User: A leucine lying among glutamates marks this site on large ribosomal subunit protein bL9, from Thermodesulfobacteriota.

The target: MRVILKEDVESLGKVGATLNVADGYARNFLIPRGLAIEASSKNLRALEHEKKIILQRAQTRKKKAEALTEKLSGLKTCTISRRIGEQGKLFGSVTTKDVEELLLEEGIEIDRKNIILTEPIRSLGEFPVRIRLHSGITAEVKILVVGETGG

The starting minibinder, 92 residues long: DIRAQLAQVQAEIKEILKAFFRAVREKARRGGGDDAADAEENSEFIRTQFRIFMILQDEIKTNPKKFPKYLRILRNMRNILRRQFERFLRQQ

This is the structural model for those sequences.
């Protein structure tokens, strides 16, 4: 089966490469995992068009992830206020939804599924939060949780 | 004039942190082992506020566009510290 790689695959090649592989390898591994598509075009011009589209989409995704990494590096720390009780303890928590909203206020759109938070933050302080941007690209943002009164 | 208001609230926070920490250390020294848990809880609260304060001071230096936000956050911190310090003193 002739396939076009949708991303870099170790031992096979780079994104946009056209390869002949075993049918079972393509149908049971590469295609289901989104690593390749079947090359459907029989003529050279149509095949080159398919490759061009794949390469453009891959480059767009990579550039978006790189731009987000730069924006996140520039933030250093994002501050969120939470109500505290009379003994100075936090009521409630900071979740991935809260982090998603905080980043959107800073002009950074991140899906909360890509925000890595092992458990909700339940105390005041500074907490590192990791963000998955792309295959092999992870950024870190520090969330500063500060107190406020019910004022 | 917002820079002056920031400087004033920062100075107030520094003074409250110093006084509160001194009072907690003095209580722990005089109270013996039975008050150790209370002293440690107050010490951890003070240390947490101090760490947050130091981070905010660094952010103020690099983010003048956010001065109104920082002023609001610091005023909240000052009010919280005053309230907790007054509660600590009344419970002594």
């Amino acid at each position: 089966m002739r396939v076009i790689l949708k991303e870099d695959v170790e031992s096979l090649g780079k994104v946009g490469a056209t390869l002949n592989v075993a049918d079972g390898y393509a149908r049971n591994f590469l295609i289901p995992r989104g690593l390749a598509i079947e090359a459907s075009s029989k003529n050279l011009r149509a095949l080159e068009h398919e490759k061009k589209i794949i390469l453009q989409r891959a480059q767009t995704r990579k550039k978006k992830a790189e731009a987000l990494t730069e924006k996140l590096s520039g933030l250093k720390t994002c501050t969120i206020s939470r109500r505290i009780g009379e003994q100075g303890k936090l009521f409630g928590s900071v979740t991935t939804k809260d982090v998603e909203e905080l980043l959107l206020e800073e002009g950074i759109e991140i899906d909360r599924k890509n925000i890595i938070l092992t458990e909700p933050i339940r105390s005041l302080g500074e907490f590192p939060v990791r963000i998955r941007l792309h295959s092999g690209i992870t950024a870190e943002v520090k969330i500063l949780v500060v107190g406020e009164t019910g004022g | 004039d917002i820079r002056a208001q920031l400087a004033q609230v920062q100075a107030e926070i520094k003074e409250i942190l110093k006084a509160f920490f001194r009072a907690v250390r003095e209580k722990a020294r005089r109270g013996g082992g039975d008050d150790a848990a209370d002293a440690e809880e107050n010490s951890e609260f003070i240390r947490t506020q101090f760490r947050i304060f130091m981070i905010l001071q660094d952010e103020i230096k690099t983010n003048p566009k956010k001065f109104p936000k920082y002023l609001r956050i610091l005023r909240n911190m000052r009010n919280i510290l005053r309230r907790q310090f007054e509660r600590f003193l009344r419970q002594q």

How do they meet?

Reply: That leucine is target L144, against which I52, I55 and L56 of binder helix 2 rest. Helix 3 reaches target T79, I84, E86 and V146 to T149. All structures and outcomes here come from computation rather than measurement. Each mutant alters the baseline, the best binder so far, and residues are the binder's unless marked as the target's.

User: Is I55K+K66F+R87T a gain or a loss for binding?

Reply: A large predicted loss. K55 forms a salt bridge with target E126, but the loop's F66 gives up one with target E106, and T87 loses arginine's hydrogen bond to the target E86 backbone. The new charge pair may not repay those losses.

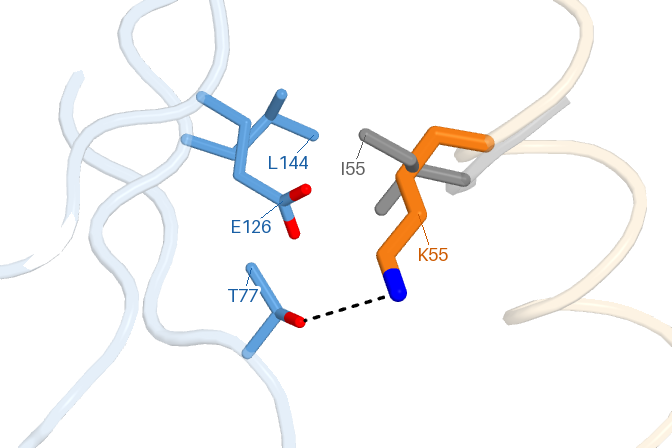
I55K beside target T77, E126 and L144, with the old side chain gray, the new one orange and target residues blue. The close-ups each come from a single predicted structure, whose polar contacts are dashed; the text counts only contacts that most of the models share.

User: Does F45Y+E59H+K69R damage the interface?

Reply: Yes, predicted binding suffers. H59 settles against target T77, and R69 pairs with target E106. However, Y45 has no stable partner and T48 leaves target L124, which may outweigh those additions.

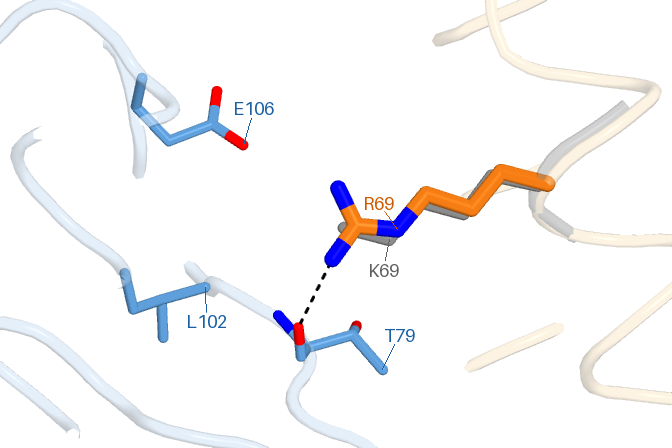
K69R near target T79, L102 and E106.

User: How would binding shift with F45Y+I52L+R87L?

Reply: It is expected to weaken sharply. L52 keeps target G125 but loses target L124 and L144, suggesting that isoleucine's branching fits between those leucines. L87 also lets go of target E86, so the blame may be shared.

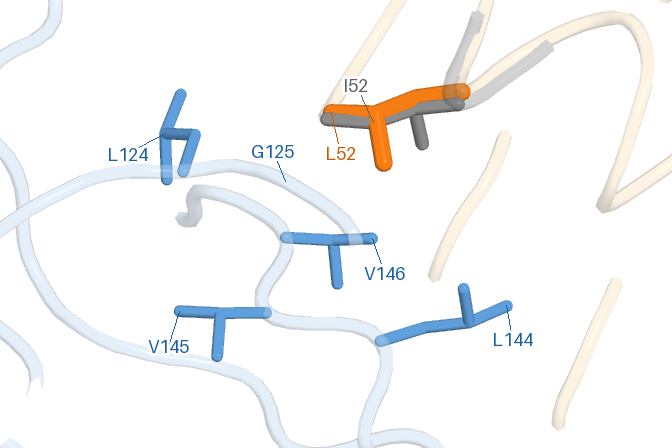
I52L among target L124, G125 and L144 to V146.

User: I only have budget for mutants that improve binding. Does L56I+Q84V+R87H qualify?

Reply: It doesn't; predicted binding is flat. I56 only grazes target L144, while V84 and H87 lean on target Q87 and R90 pairs with target E86. These shifts may cancel.

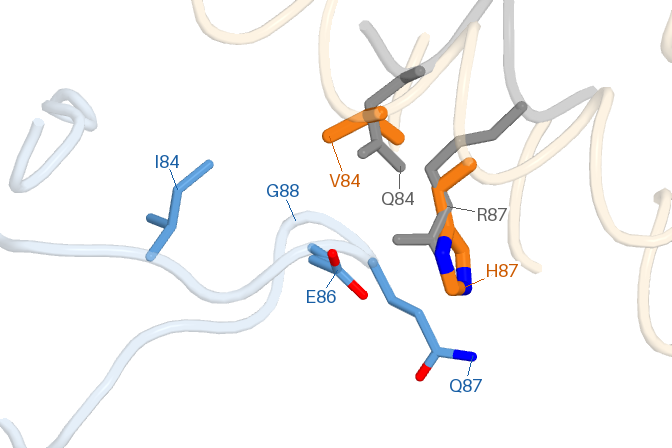
Q84V+R87H beside target I84, E86, Q87 and G88.

User: Gain or loss for A11G+E41G+N76G?

Reply: A large computed loss, with no reliable binding arrangement. Of the replaced residues, only N76 has a stable partner, target E148. Glycine removes that side chain and might also loosen all three helices.

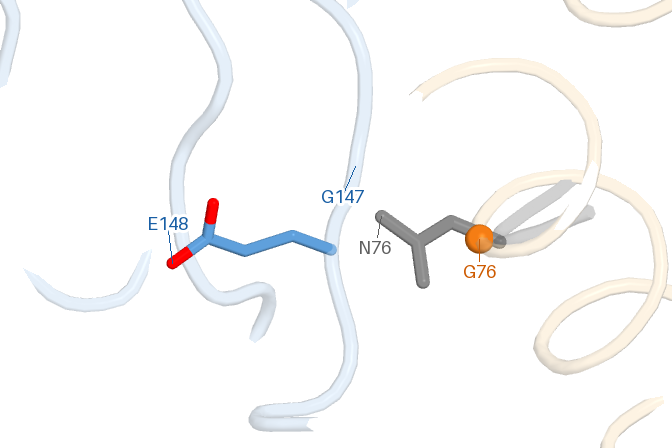
N76G beside target G147 and E148.

User: Does E41G+I46V harm binding?

Reply: No, predicted binding benefits, and this becomes the baseline. G41 merely brushes target Q87, and V46, like isoleucine, has no lasting contact. Nearby, D38 gains a hydrogen bond to target Q87 and F45 settles onto target Q87 and G88, so the benefit seems indirect.

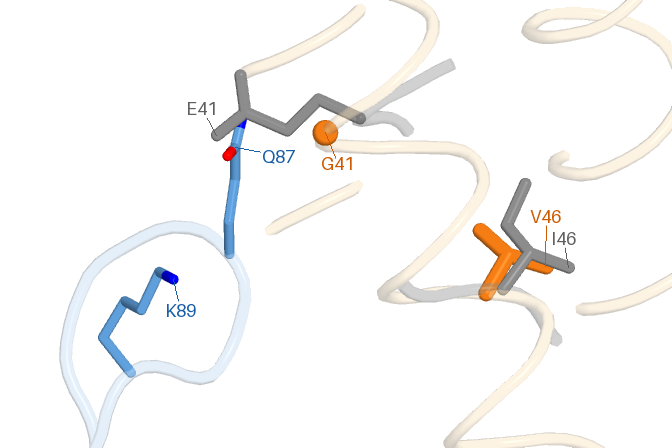
E41G+I46V near target Q87 and K89.

User: What happens to binding with I52N+R87H?

Reply: It weakens greatly in the prediction. N52 hydrogen-bonds to the target V145 backbone but abandons target L124 and G125; an amide probably suits this greasy patch poorly. H87 loses a faint touch on target E86, and Q84 its bond to the target Q87 backbone.

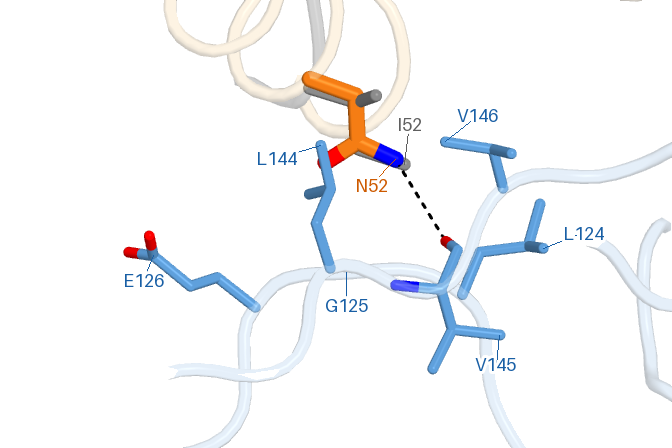
I52N among target L124 to E126 and L144 to V146.

User: Does F21M+I80A+Q84N earn a place in my budget?

Reply: It does; computed binding rises, making this the baseline. The smaller A80 still meets target I84 and E148, and the shorter N84 keeps the hydrogen bond to the target Q87 backbone. M21 stays out of contact. Less bulk on helix 3 may let helix 2 seat better, since F45 adds target I84 and L124, and I52 adds target V146.

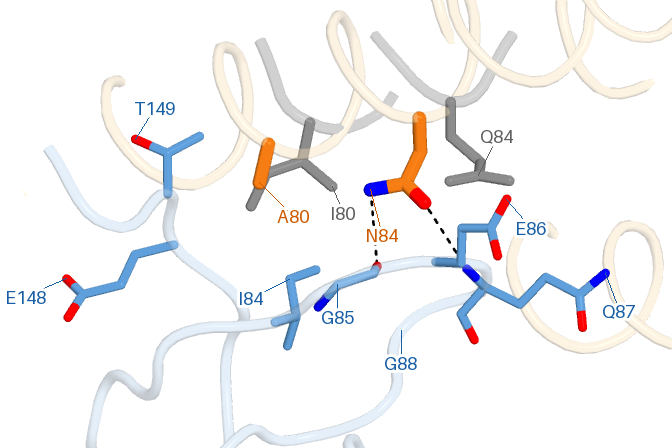
I80A+Q84N facing target I84 to G88, E148 and T149.

User: Would you call Q49W+Q91N a gain or a loss?

Reply: A predicted loss. W49 covers target I84, L124 and G147, where glutamine only skims the leucine, but it may crowd F45, which leaves target I84. D38 and N42 release target Q87, and the shorter N91 loses the hydrogen bond to target E86.

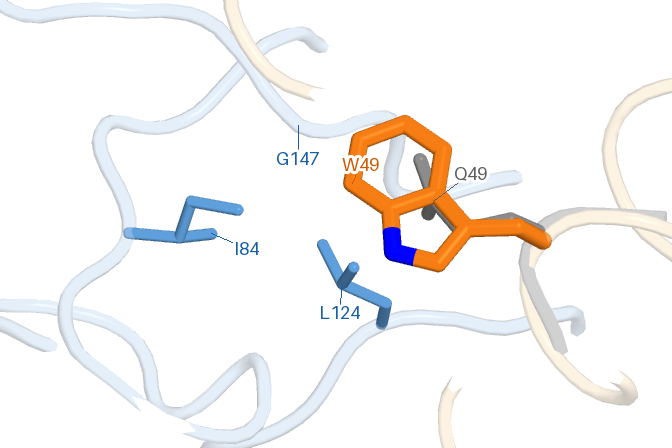
Q49W against target I84, L124 and G147.

User: Is D38L+I55L+K69Q damaging?

Reply: Yes, modelled binding suffers badly, and no dependable complex emerges. In the baseline, D38 hydrogen-bonds to target Q87, I55 rests on target E126 and L144, and K69 pairs with target E106. Leucine cannot supply that hydrogen bond, nor glutamine that charge, which may contribute.

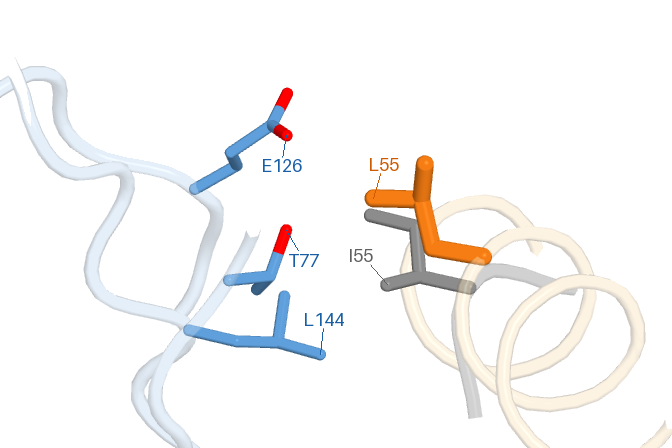
I55L near target T77, E126 and L144.

User: Which way does T48E+I55Y+R87Y move binding?

Reply: Far weaker, by prediction, with the binder's placement uncertain. E48 would put a charge where threonine meets the hydrophobic target L124. The tyrosines may be too bulky where I55 meets target L144 and R87 meets target E86.

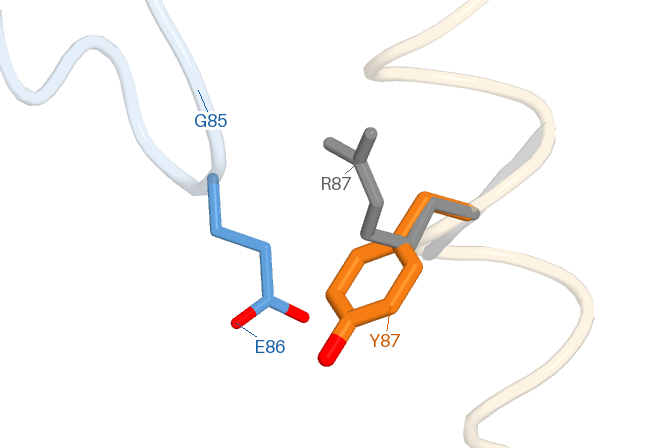
R87Y, overlaid on the baseline's pose, near target G85 and E86.

User: Does L56V+N76R+N84Y qualify as an improvement?

Reply: It doesn't; predicted binding falls steeply. R76 gains a salt bridge with target E148, but V56 scarcely reaches target L144. Y84 trades target Q87 for target I84 and G85, while D38, N42 and F45 also lose target Q87. The large ring may disturb the fit around that loop.

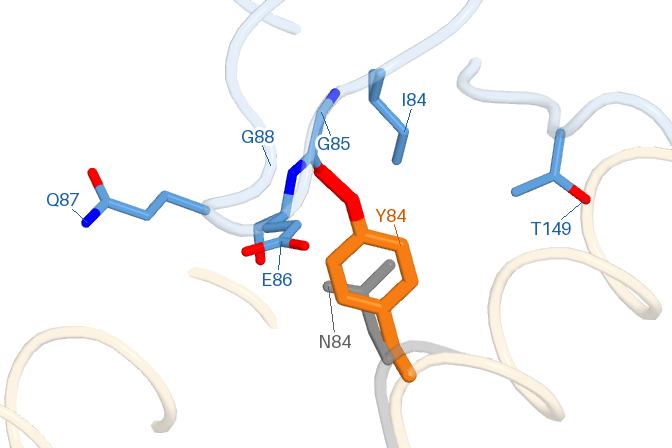
N84Y beside target I84 to G88 and T149.

User: Is F45M+A80K a gain or a loss?

Reply: A heavy predicted loss, with no trustworthy docking to explain it. Methionine may poorly replace the ring spanning target I84, Q87, G88 and L124. Lysine may not fit alanine's space, even with acidic target E148 nearby.

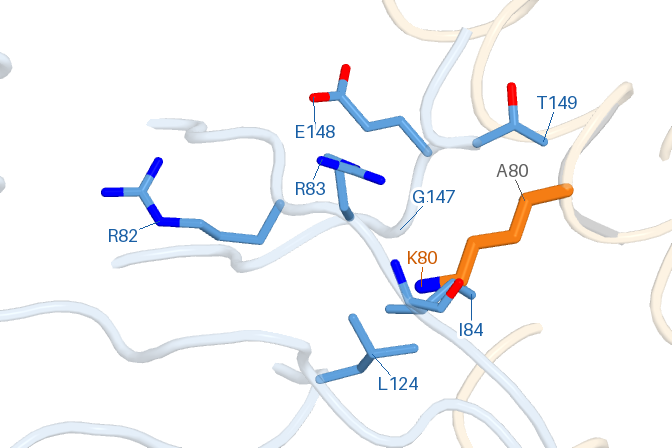
A80K, overlaid on the baseline's pose, near target I84, L124 and E148.

User: Does N42L+F45L hurt the interface?

Reply: Yes, computed binding suffers severely. L45 retains target Q87 and G88 but loses target I84 and L124, apparently lacking phenylalanine's reach. L42 drops asparagine's contact with target Q87, and the hydrogen bonds there from D38 and N84 disappear.

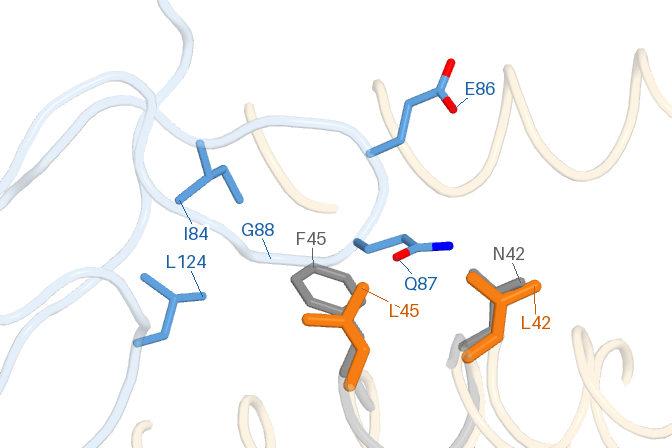
N42L+F45L near target I84, Q87, G88 and L124.

User: How does binding respond to M77F+R87E?

Reply: It is predicted to hold about level. F77 covers target V146 as methionine does, while E87 only grazes target E86. N42 gains a hydrogen bond to target Q87, as N76 loses one to target E148 and some hydrophobic contact slips. Arginine at 87 seems dispensable here.

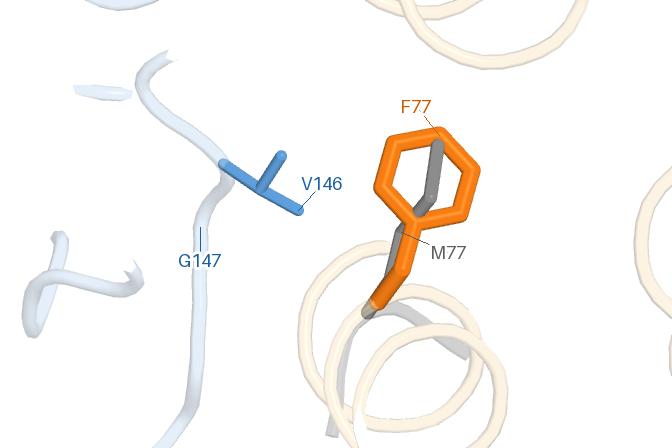
M77F beside target V146 and G147.

User: Is F45T+I55H+K66Y worth my budget?

Reply: No; predicted binding drops sharply, leaving no convincing placement. The mutant removes the ring over target I84 and L124, puts a more polar residue by target L144 and deletes a charge paired with target E106. Any of these could be responsible.

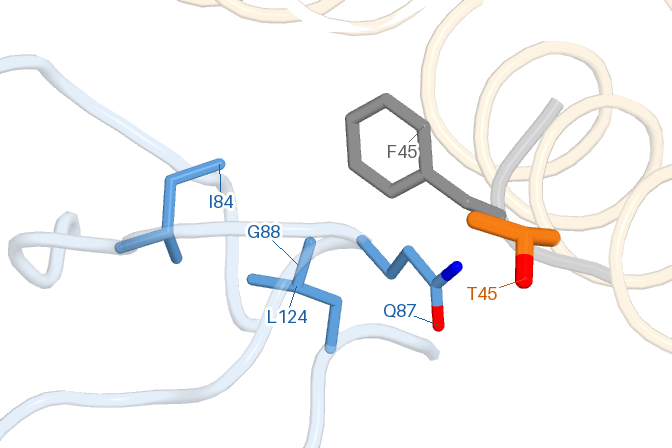
F45T, overlaid on the baseline's pose, near target I84, Q87, G88 and L124.

User: Which design is best overall?

Reply: The predictions favor the one carrying F21M+E41G+I46V+I80A+Q84N: DIRAQLAQVQAEIKEILKAFMRAVREKARRGGGDDAADAEGNSEFVRTQFRIFMILQDEIKTNPKKFPKYLRILRNMRNALRRNFERFLRQQ

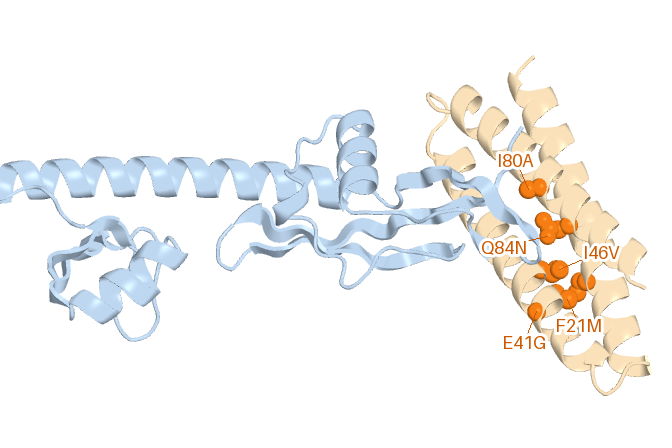
The final complex, with the target pale blue, the binder pale orange and side chains changed from the start as orange spheres.

User: What does this target want from a binder?

Reply: The predictions favor a closely fitted hydrophobic stripe on helix 2: phenylalanine at 45 across target I84, Q87, G88 and L124, isoleucine at 52 between target L124 and L144, and I55 and L56 against target L144. Polar residues border it, with D38, N42 and N84 around target Q87, Q91 at target E86, N76 at target E148, and positive K66 and K69 at target E106.

They also favor compact side chains at 80 and 84, while 77 accepts another hydrophobic residue and 87 shows some latitude. They argue against replacing F45, I52 or I55, even conservatively, and against bulk at 49, 80 or 84. Because every mutant combines mutations, each single-position preference remains an inference.